Substitutions in a minibinder against an L,D-transpeptidase

The target was an L,D-transpeptidase with this sequence: MTGRAMCVDKTTRKLTWVINGVPQYSFEVRFGSKELPTREGTFSVQSKSRDHVSTLYHTPMPFAMFFSGGQAVHYSPDFAANGYNGASHGCVNVRNKALVTKLFNESRIGDKVIVYRS

The starting binder, and first parent, was: MTVAEAKKVARKVLGKEGKNIKSVLESLRYVYVIYKAKDSKGKPVHRALKIAQDNPDKFEKIDWDDQKYPHYQ

Modelled complex:
């Protein structure tokens, strides 16, 4: 893999930040339910918002990195509190606040977001 | 354009509604300052001030839907 990518694996439930094929760090993620699934495919970061609030669900989405419609990688206090005992509405939830903050600061519009099952 | 600059433009342009800023979304060509407003029937809605990254005087008010707007710019 060349370039800059967030490799999001729905099987292992990990996001790995990769630069020129070299993994930089990984952290746990949680996905949408079967009814509101996180989309799979090759996307890019389209927009970013440090302190986003969902206009649909009225919930905070800190460090949001949007890749497909309203679906974003973001910090989730609910995931931090409840773990995998719940689901998102399609977003890629992160519970490691420090690492998603680091990723937010390092990532750029156009970086790839690859969502797959290994 | 910085988030602080975008908020400053929005506070100036939006008058009273500029006190209701909810978030700032940065894309390649635009910055969107998302705020709470009311439609013609008084129902709560979200809108954004869409500001060109390279020209703070070039902006427009748009209806906001999280699922549509980040994709289309």
């Amino acid at each position: 893999m060349t370039g800059r990518a967030m490799c999001v694996d729905k099987t292992t439930r990990k996001l790995t930040w990769v630069i020129n094929g070299v993994p930089q760090y990984s952290f746990e993620v949680r996905f949408g339910s079967k009814e509101l699934p996180t989309r799979e495919g090759t996307f890019s970061v389209q927009s970013k918002s440090r302190d986003h609030v969902s206009t649909l669900y009225h919930t905070p989405m800190p460090f949001a990195m949007f890749f497909s419609g309203g679906q974003a990688v973001h910090y989730s206090p609910d995931f931090a509190a409840n773990g995998y005992n719940g689901a998102s509405h399609g977003c890629v939830n992160v519970r490691n606040k420090a690492l998603v903050t680091k990723l937010f600061n390092e990532s750029r519009i156009g970086d790839k977001v690859i969502v797959y099952r290994s | 354009m910085t988030v602080a600059e975008a908020k400053k433009v929005a506070r100036k342009v939006l008058g009273k509604e500029g006190k209701n800023i909810k978030s700032v979304l940065e894309s390649l060509r635009y910055v969107y300052v998302i705020y709470k407003a009311k439609d013609s029937k008084g129902k709560p809605v979200h809108r954004a001030l869409k500001i060109a990254q390279d020209n703070p005087d070039k902006f427009e008010k748009i209806d906001w839907d999280d699922q549509k707007y980040p994709h289309y710019q």

All structures and outcomes here came from computational prediction, and none from measurement.

The first mutant was Ser23His/His46Thr. In the parent, Ser23 on the first strand rested against target His52, and His46 on the third strand against target Thr55. In the prediction, the pair appeared to compromise binding. His23 hydrogen-bonded to target His52 and reached Asp51, but Thr46 made no lasting contact, and binder Trp64 also left target Thr55. Uncovering that threonine may have been the cost, although the substitutions were not tested separately.

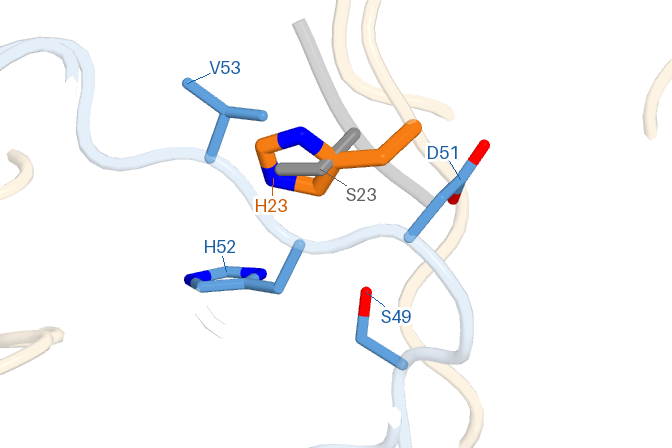
Ser23His near target Ser49, Asp51, His52 and Val53, with the old side chain gray, the new one orange and target residues blue. The close-ups each come from a single predicted structure, whose polar contacts are dashed; a bond that most other predictions lack is treated as absent in the text.

Val24Ala shortened a first-strand residue whose backbone hydrogen-bonded to target Ser49. Versus the parent, it was predicted to bind worse. Ala24 kept that bond and added another to target Asp51, while binder Pro70 came off target Phe66. Alanine favors strands less than valine does, which may have outweighed the added bond.

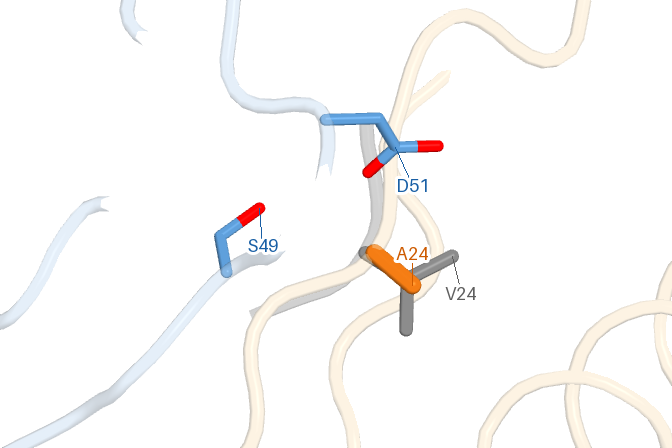
Val24Ala with target Ser49 and Asp51.

Glu26Arg reversed the charge of a first-strand residue that paired backbone to backbone with target Lys48. Under this substitution, predicted affinity went down sharply. The binder could not be placed reliably, so its new contacts were unknown. Repulsion between the arginine and the target lysine was one possible cause.

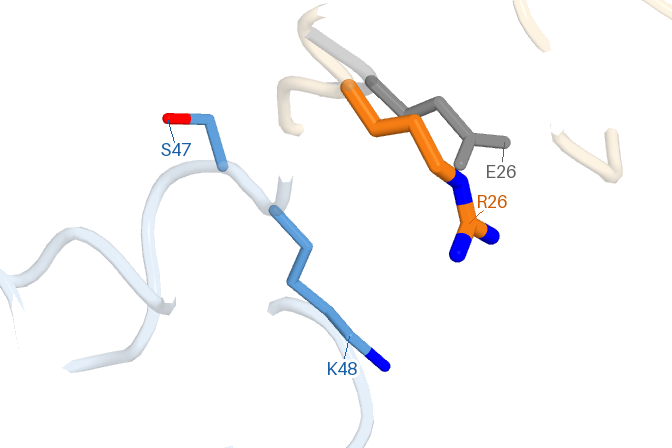
Glu26Arg with target Ser47 and Lys48.

His46Tyr put a larger ring where the binder's histidine had leaned on target Thr55. Benchmarked against the parent, the mutant ranked higher for predicted binding, and it became the new parent. Tyr46 lay against both Thr55 and His58 of the target, and the backbone of binder Asp66 gained a hydrogen bond to that threonine. The longer aromatic side chain probably covered this target loop more fully.

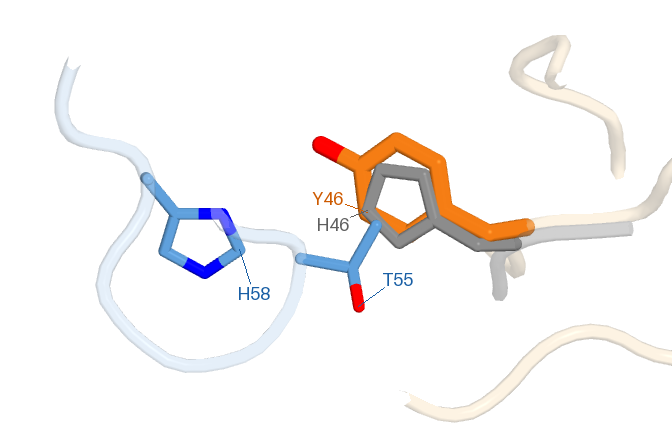
His46Tyr with target Thr55 and His58.

Ser23Asp replaced a serine that touched and hydrogen-bonded to target His52. With it, the binder's modelled hold on the target loosened greatly. Asp23 bonded to target Ser49 and His52, but the binder shifted, pulling its Tyr46 off target Thr55 and His58 and its Trp64 off Thr55. Satisfying the carboxylate seemed to come at the expense of aromatic packing elsewhere.

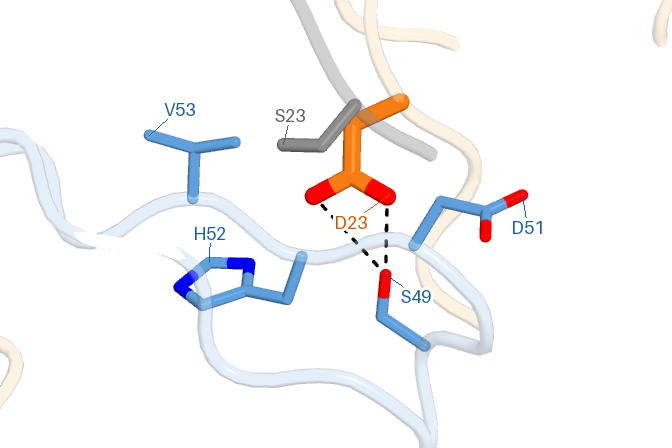
Ser23Asp with target Ser49, Asp51, His52 and Val53.

Glu26Asp/Tyr46Met changed both the backbone partner of target Lys48 and the ring lying on target Thr55 and His58. By the computation, the pair appeared roughly neutral, and the parent was kept. Asp26 preserved the backbone pairing, whereas Met46 found no stable contact. The binder moved, bringing its Leu28 onto target Ile109 and its His71 into a hydrogen bond with target His52, which may have offset the missing ring.

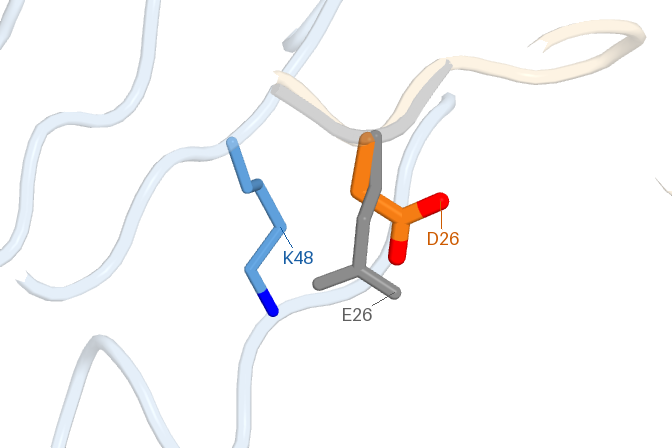
Glu26Asp with target Lys48.

Leu25Ile/His71Asp altered a first-strand leucine that sat against target Ser47 and Phe66, and a loop histidine with no persistent target contact. Versus the parent, this mutant was predicted to bind far better, and both substitutions were carried forward. The binder settled into a new position, with Ile25 against target His52. Asp71 hydrogen-bonded to target His52, Ser54 and Thr55 and to the backbone of Thr55 and Leu56, and also touched Phe66. A short carboxylate suits a loop lined with hydroxyls and backbone amides, so this network was a plausible source of the gain, though the share due to Ile25 was not isolated.

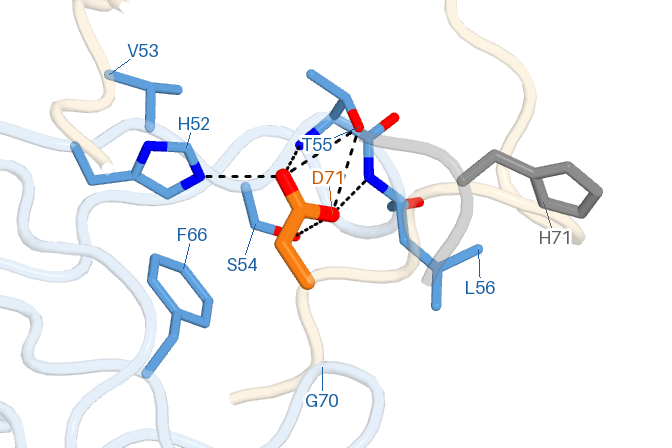
His71Asp, with the old binder laid onto the new pose, near target His52, Ser54, Thr55, Leu56 and Phe66.

Leu28Arg placed a charge at a binder loop position that contacted target Ile109. Under it, computed affinity held about steady, and the leucine stayed. Arg28 met the same isoleucine, suggesting that the hydrocarbon part of arginine could stand in for leucine.

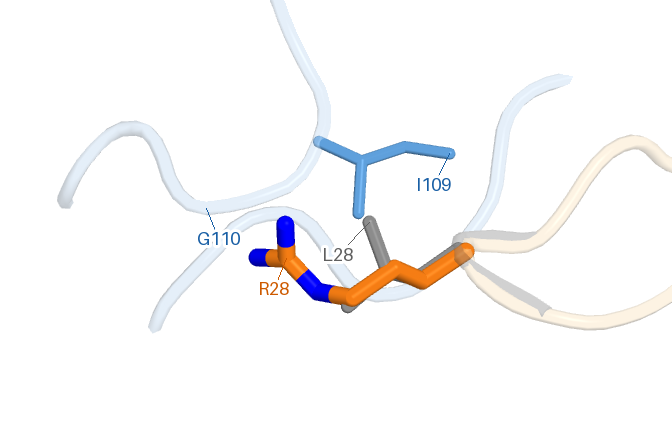
Leu28Arg with target Ile109 and Gly110.

Val24Leu/Tyr46Leu replaced the valine whose backbone bonded to target Ser49, and the tyrosine that covered target Thr55 and His58 and by now also hydrogen-bonded to the latter. Benchmarked against the parent, it ranked far lower for predicted binding. Leu24 kept the backbone bond, but Leu46 reached only Thr55, and binder Trp64 and Asp66 lost their packing on target Thr55 and Leu56, respectively. Thinner coverage of that loop and the loss of a strand-favoring valine could each have contributed.

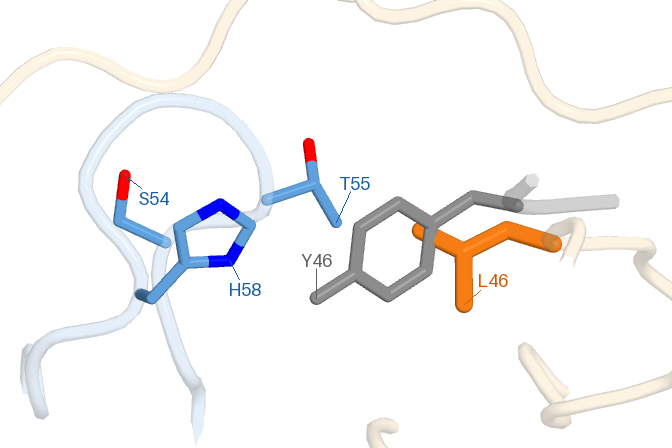
Tyr46Leu with target Ser54, Thr55 and His58.

Asp71Glu added a methylene to the side chain that bonded to target His52, Ser54, Thr55 and Leu56. With it, the binder's predicted grip loosened markedly. Glu71 still reached the first three, but the bond to the Leu56 backbone, the bond from its own backbone to Ser54 and the contact with target Phe66 were gone. Since the charge was unchanged, the extra length probably fitted the loop poorly.

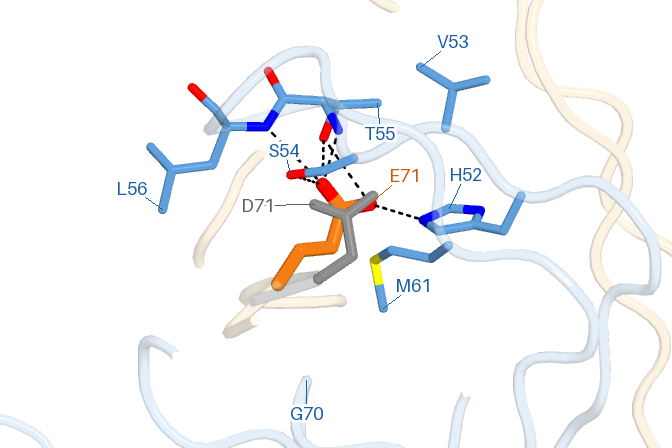
Asp71Glu with target His52, Ser54, Thr55 and Leu56.

Pro70Val exchanged a binder loop proline that rested on target Gly70. In the model, it appeared to compromise binding. Val70 only grazed target Leu56, and binder Leu28 and Asp66 came away from target Ile109 and Leu56, respectively. The rigid proline may have helped shape the loop that presented binder Asp71.

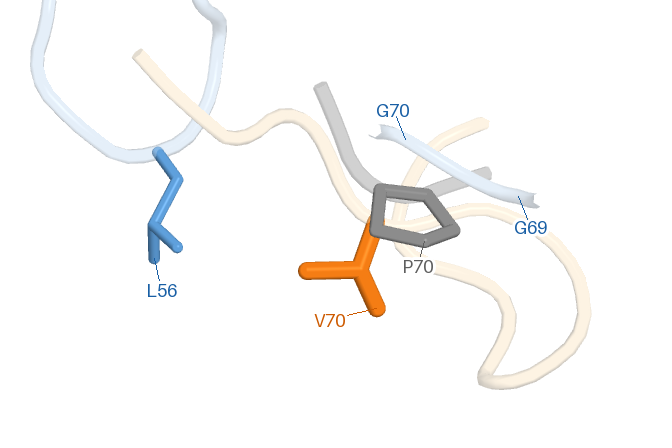
Pro70Val with target Leu56, Gly69 and Gly70.

Ser27Val changed a binder loop residue in only glancing contact with target Gln46, Ser47 and Ile109. Versus the parent, it was predicted to bind far worse. Val27 pressed against target Ser47, while binder Pro70 lost touch with target Gly70. These small contact changes did not explain so large a drop.

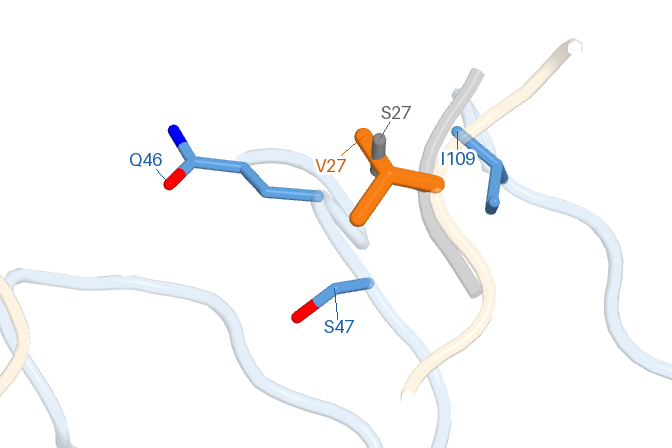
Ser27Val with target Gln46, Ser47 and Ile109.

Glu26Gln removed the charge from the residue paired with the backbone of target Lys48. Under it, expected affinity held about level, and the glutamate was retained. Gln26 made the same backbone bond. The position therefore seemed to work mainly through its main chain and to need no negative charge, although arginine had been poorly tolerated.

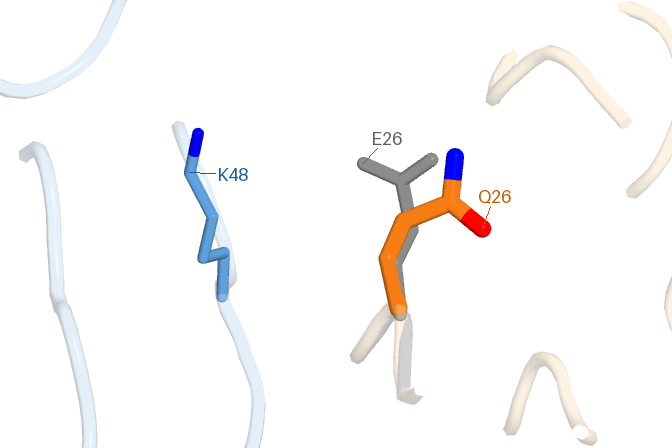
Glu26Gln with target Lys48.

Lys22Asn shortened a first-strand residue that only brushed target Asp51 and Val53. Benchmarked against the parent, the mutant ranked higher for computed binding and took its place. Asn22 hydrogen-bonded to the backbone of target Val53, while binder Ser23 switched from that backbone to target His52. The short amide apparently took over one polar site and freed its neighbor for another.

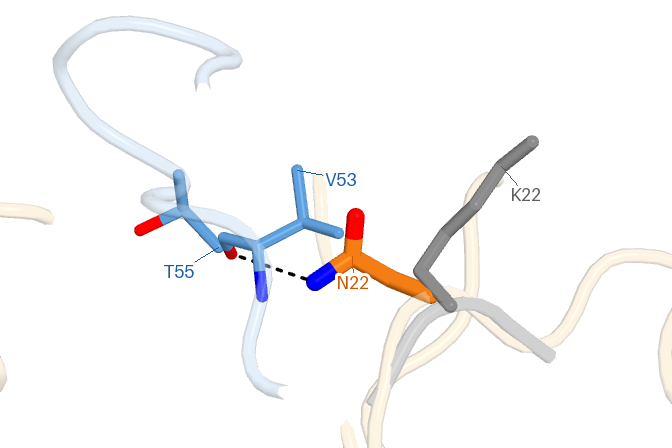
Lys22Asn with target Val53 and Thr55.

Asp71Glu was then tried in the parent carrying Asn22, where the aspartate still bonded to target His52, Ser54, Thr55 and Leu56. With it, the modelled hold on the target loosened. The binder shifted, Glu71 had no consistent partner, and binder Leu28 and Pro70 lost their packing. This again suggested that glutamate was too long for the site.

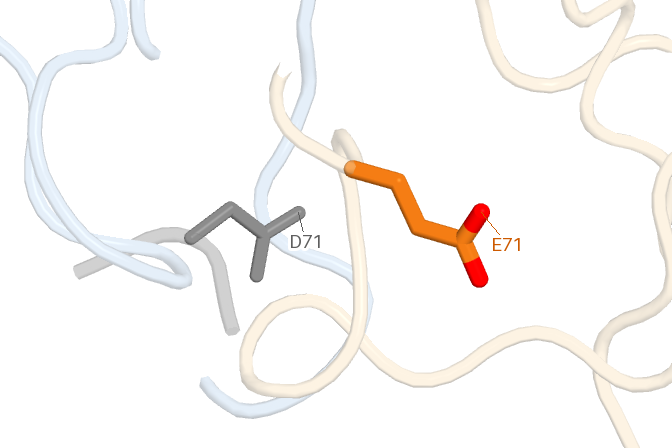
Asp71Glu, with the old binder laid onto the new pose and no target residue close enough to be drawn.

Asp71His restored the starting residue in place of the aspartate that bonded to the same target loop and touched target Phe66. As predicted, the substitution appeared to weaken binding. In a shifted pose, His71 lay against target Phe66 and bonded to the backbone of Gly69, but the loop network disappeared, and binder Tyr72 lost its contacts with target Leu56 and Gly70. Because Ile25 remained, this mutant showed that Asp71 itself mattered to the prediction, probably because a bulkier, largely neutral ring could not accept the same hydrogen bonds.

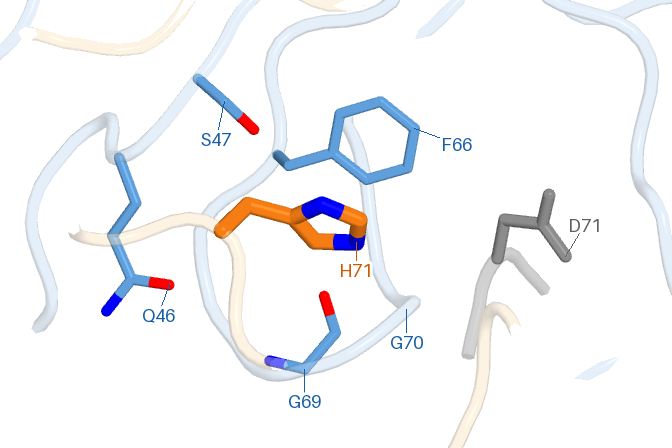
Asp71His, with the old binder laid onto the new pose, near target Phe66, Gly69 and Gly70.

The best design was Lys22Asn/Leu25Ile/His46Tyr/His71Asp, which had a confidently modelled interface and was predicted to bind far better than the start. Its sequence was: MTVAEAKKVARKVLGKEGKNINSVIESLRYVYVIYKAKDSKGKPVYRALKIAQDNPDKFEKIDWDDQKYPDYQ

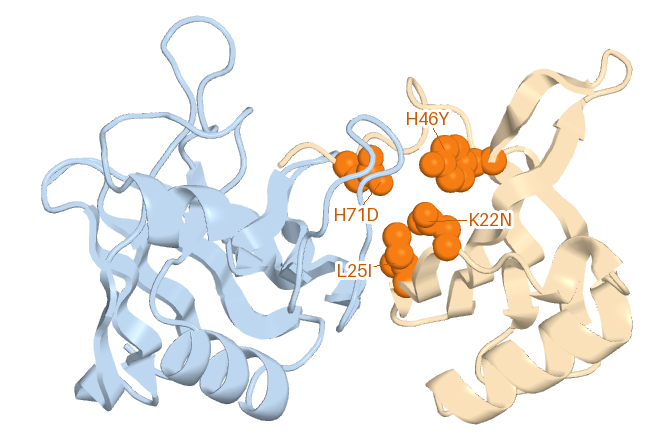
The whole final complex, with the target pale blue, the binder pale orange and the side chains that differ from the start as orange spheres.

Overall, the predictions favored a binder that engaged the target loop from His52 to His58 with short polar groups and aromatic rings. They favored aspartate at binder position 71 for that loop's side chains and backbone amides, tyrosine at 46 across target Thr55 and His58, and asparagine at 22 for the backbone of target Val53. Binder Val24 and Glu26 held target Ser49 and Lys48 through main-chain bonds. In the final model, binder Trp64 also lay on target Thr55, and binder Tyr72 and Gln73 paired with the backbones of target Gly70 and His89, though these binder residues were never varied. There was room for glutamine at binder position 26 and arginine at 28.

The predictions disfavored glutamate or histidine at binder position 71, arginine at 26, aspartate at 23, alanine at 24, and valine in place of Ser27 or Pro70. They also gave little reason to pursue an extra local hydrogen bond when it came with lost packing elsewhere.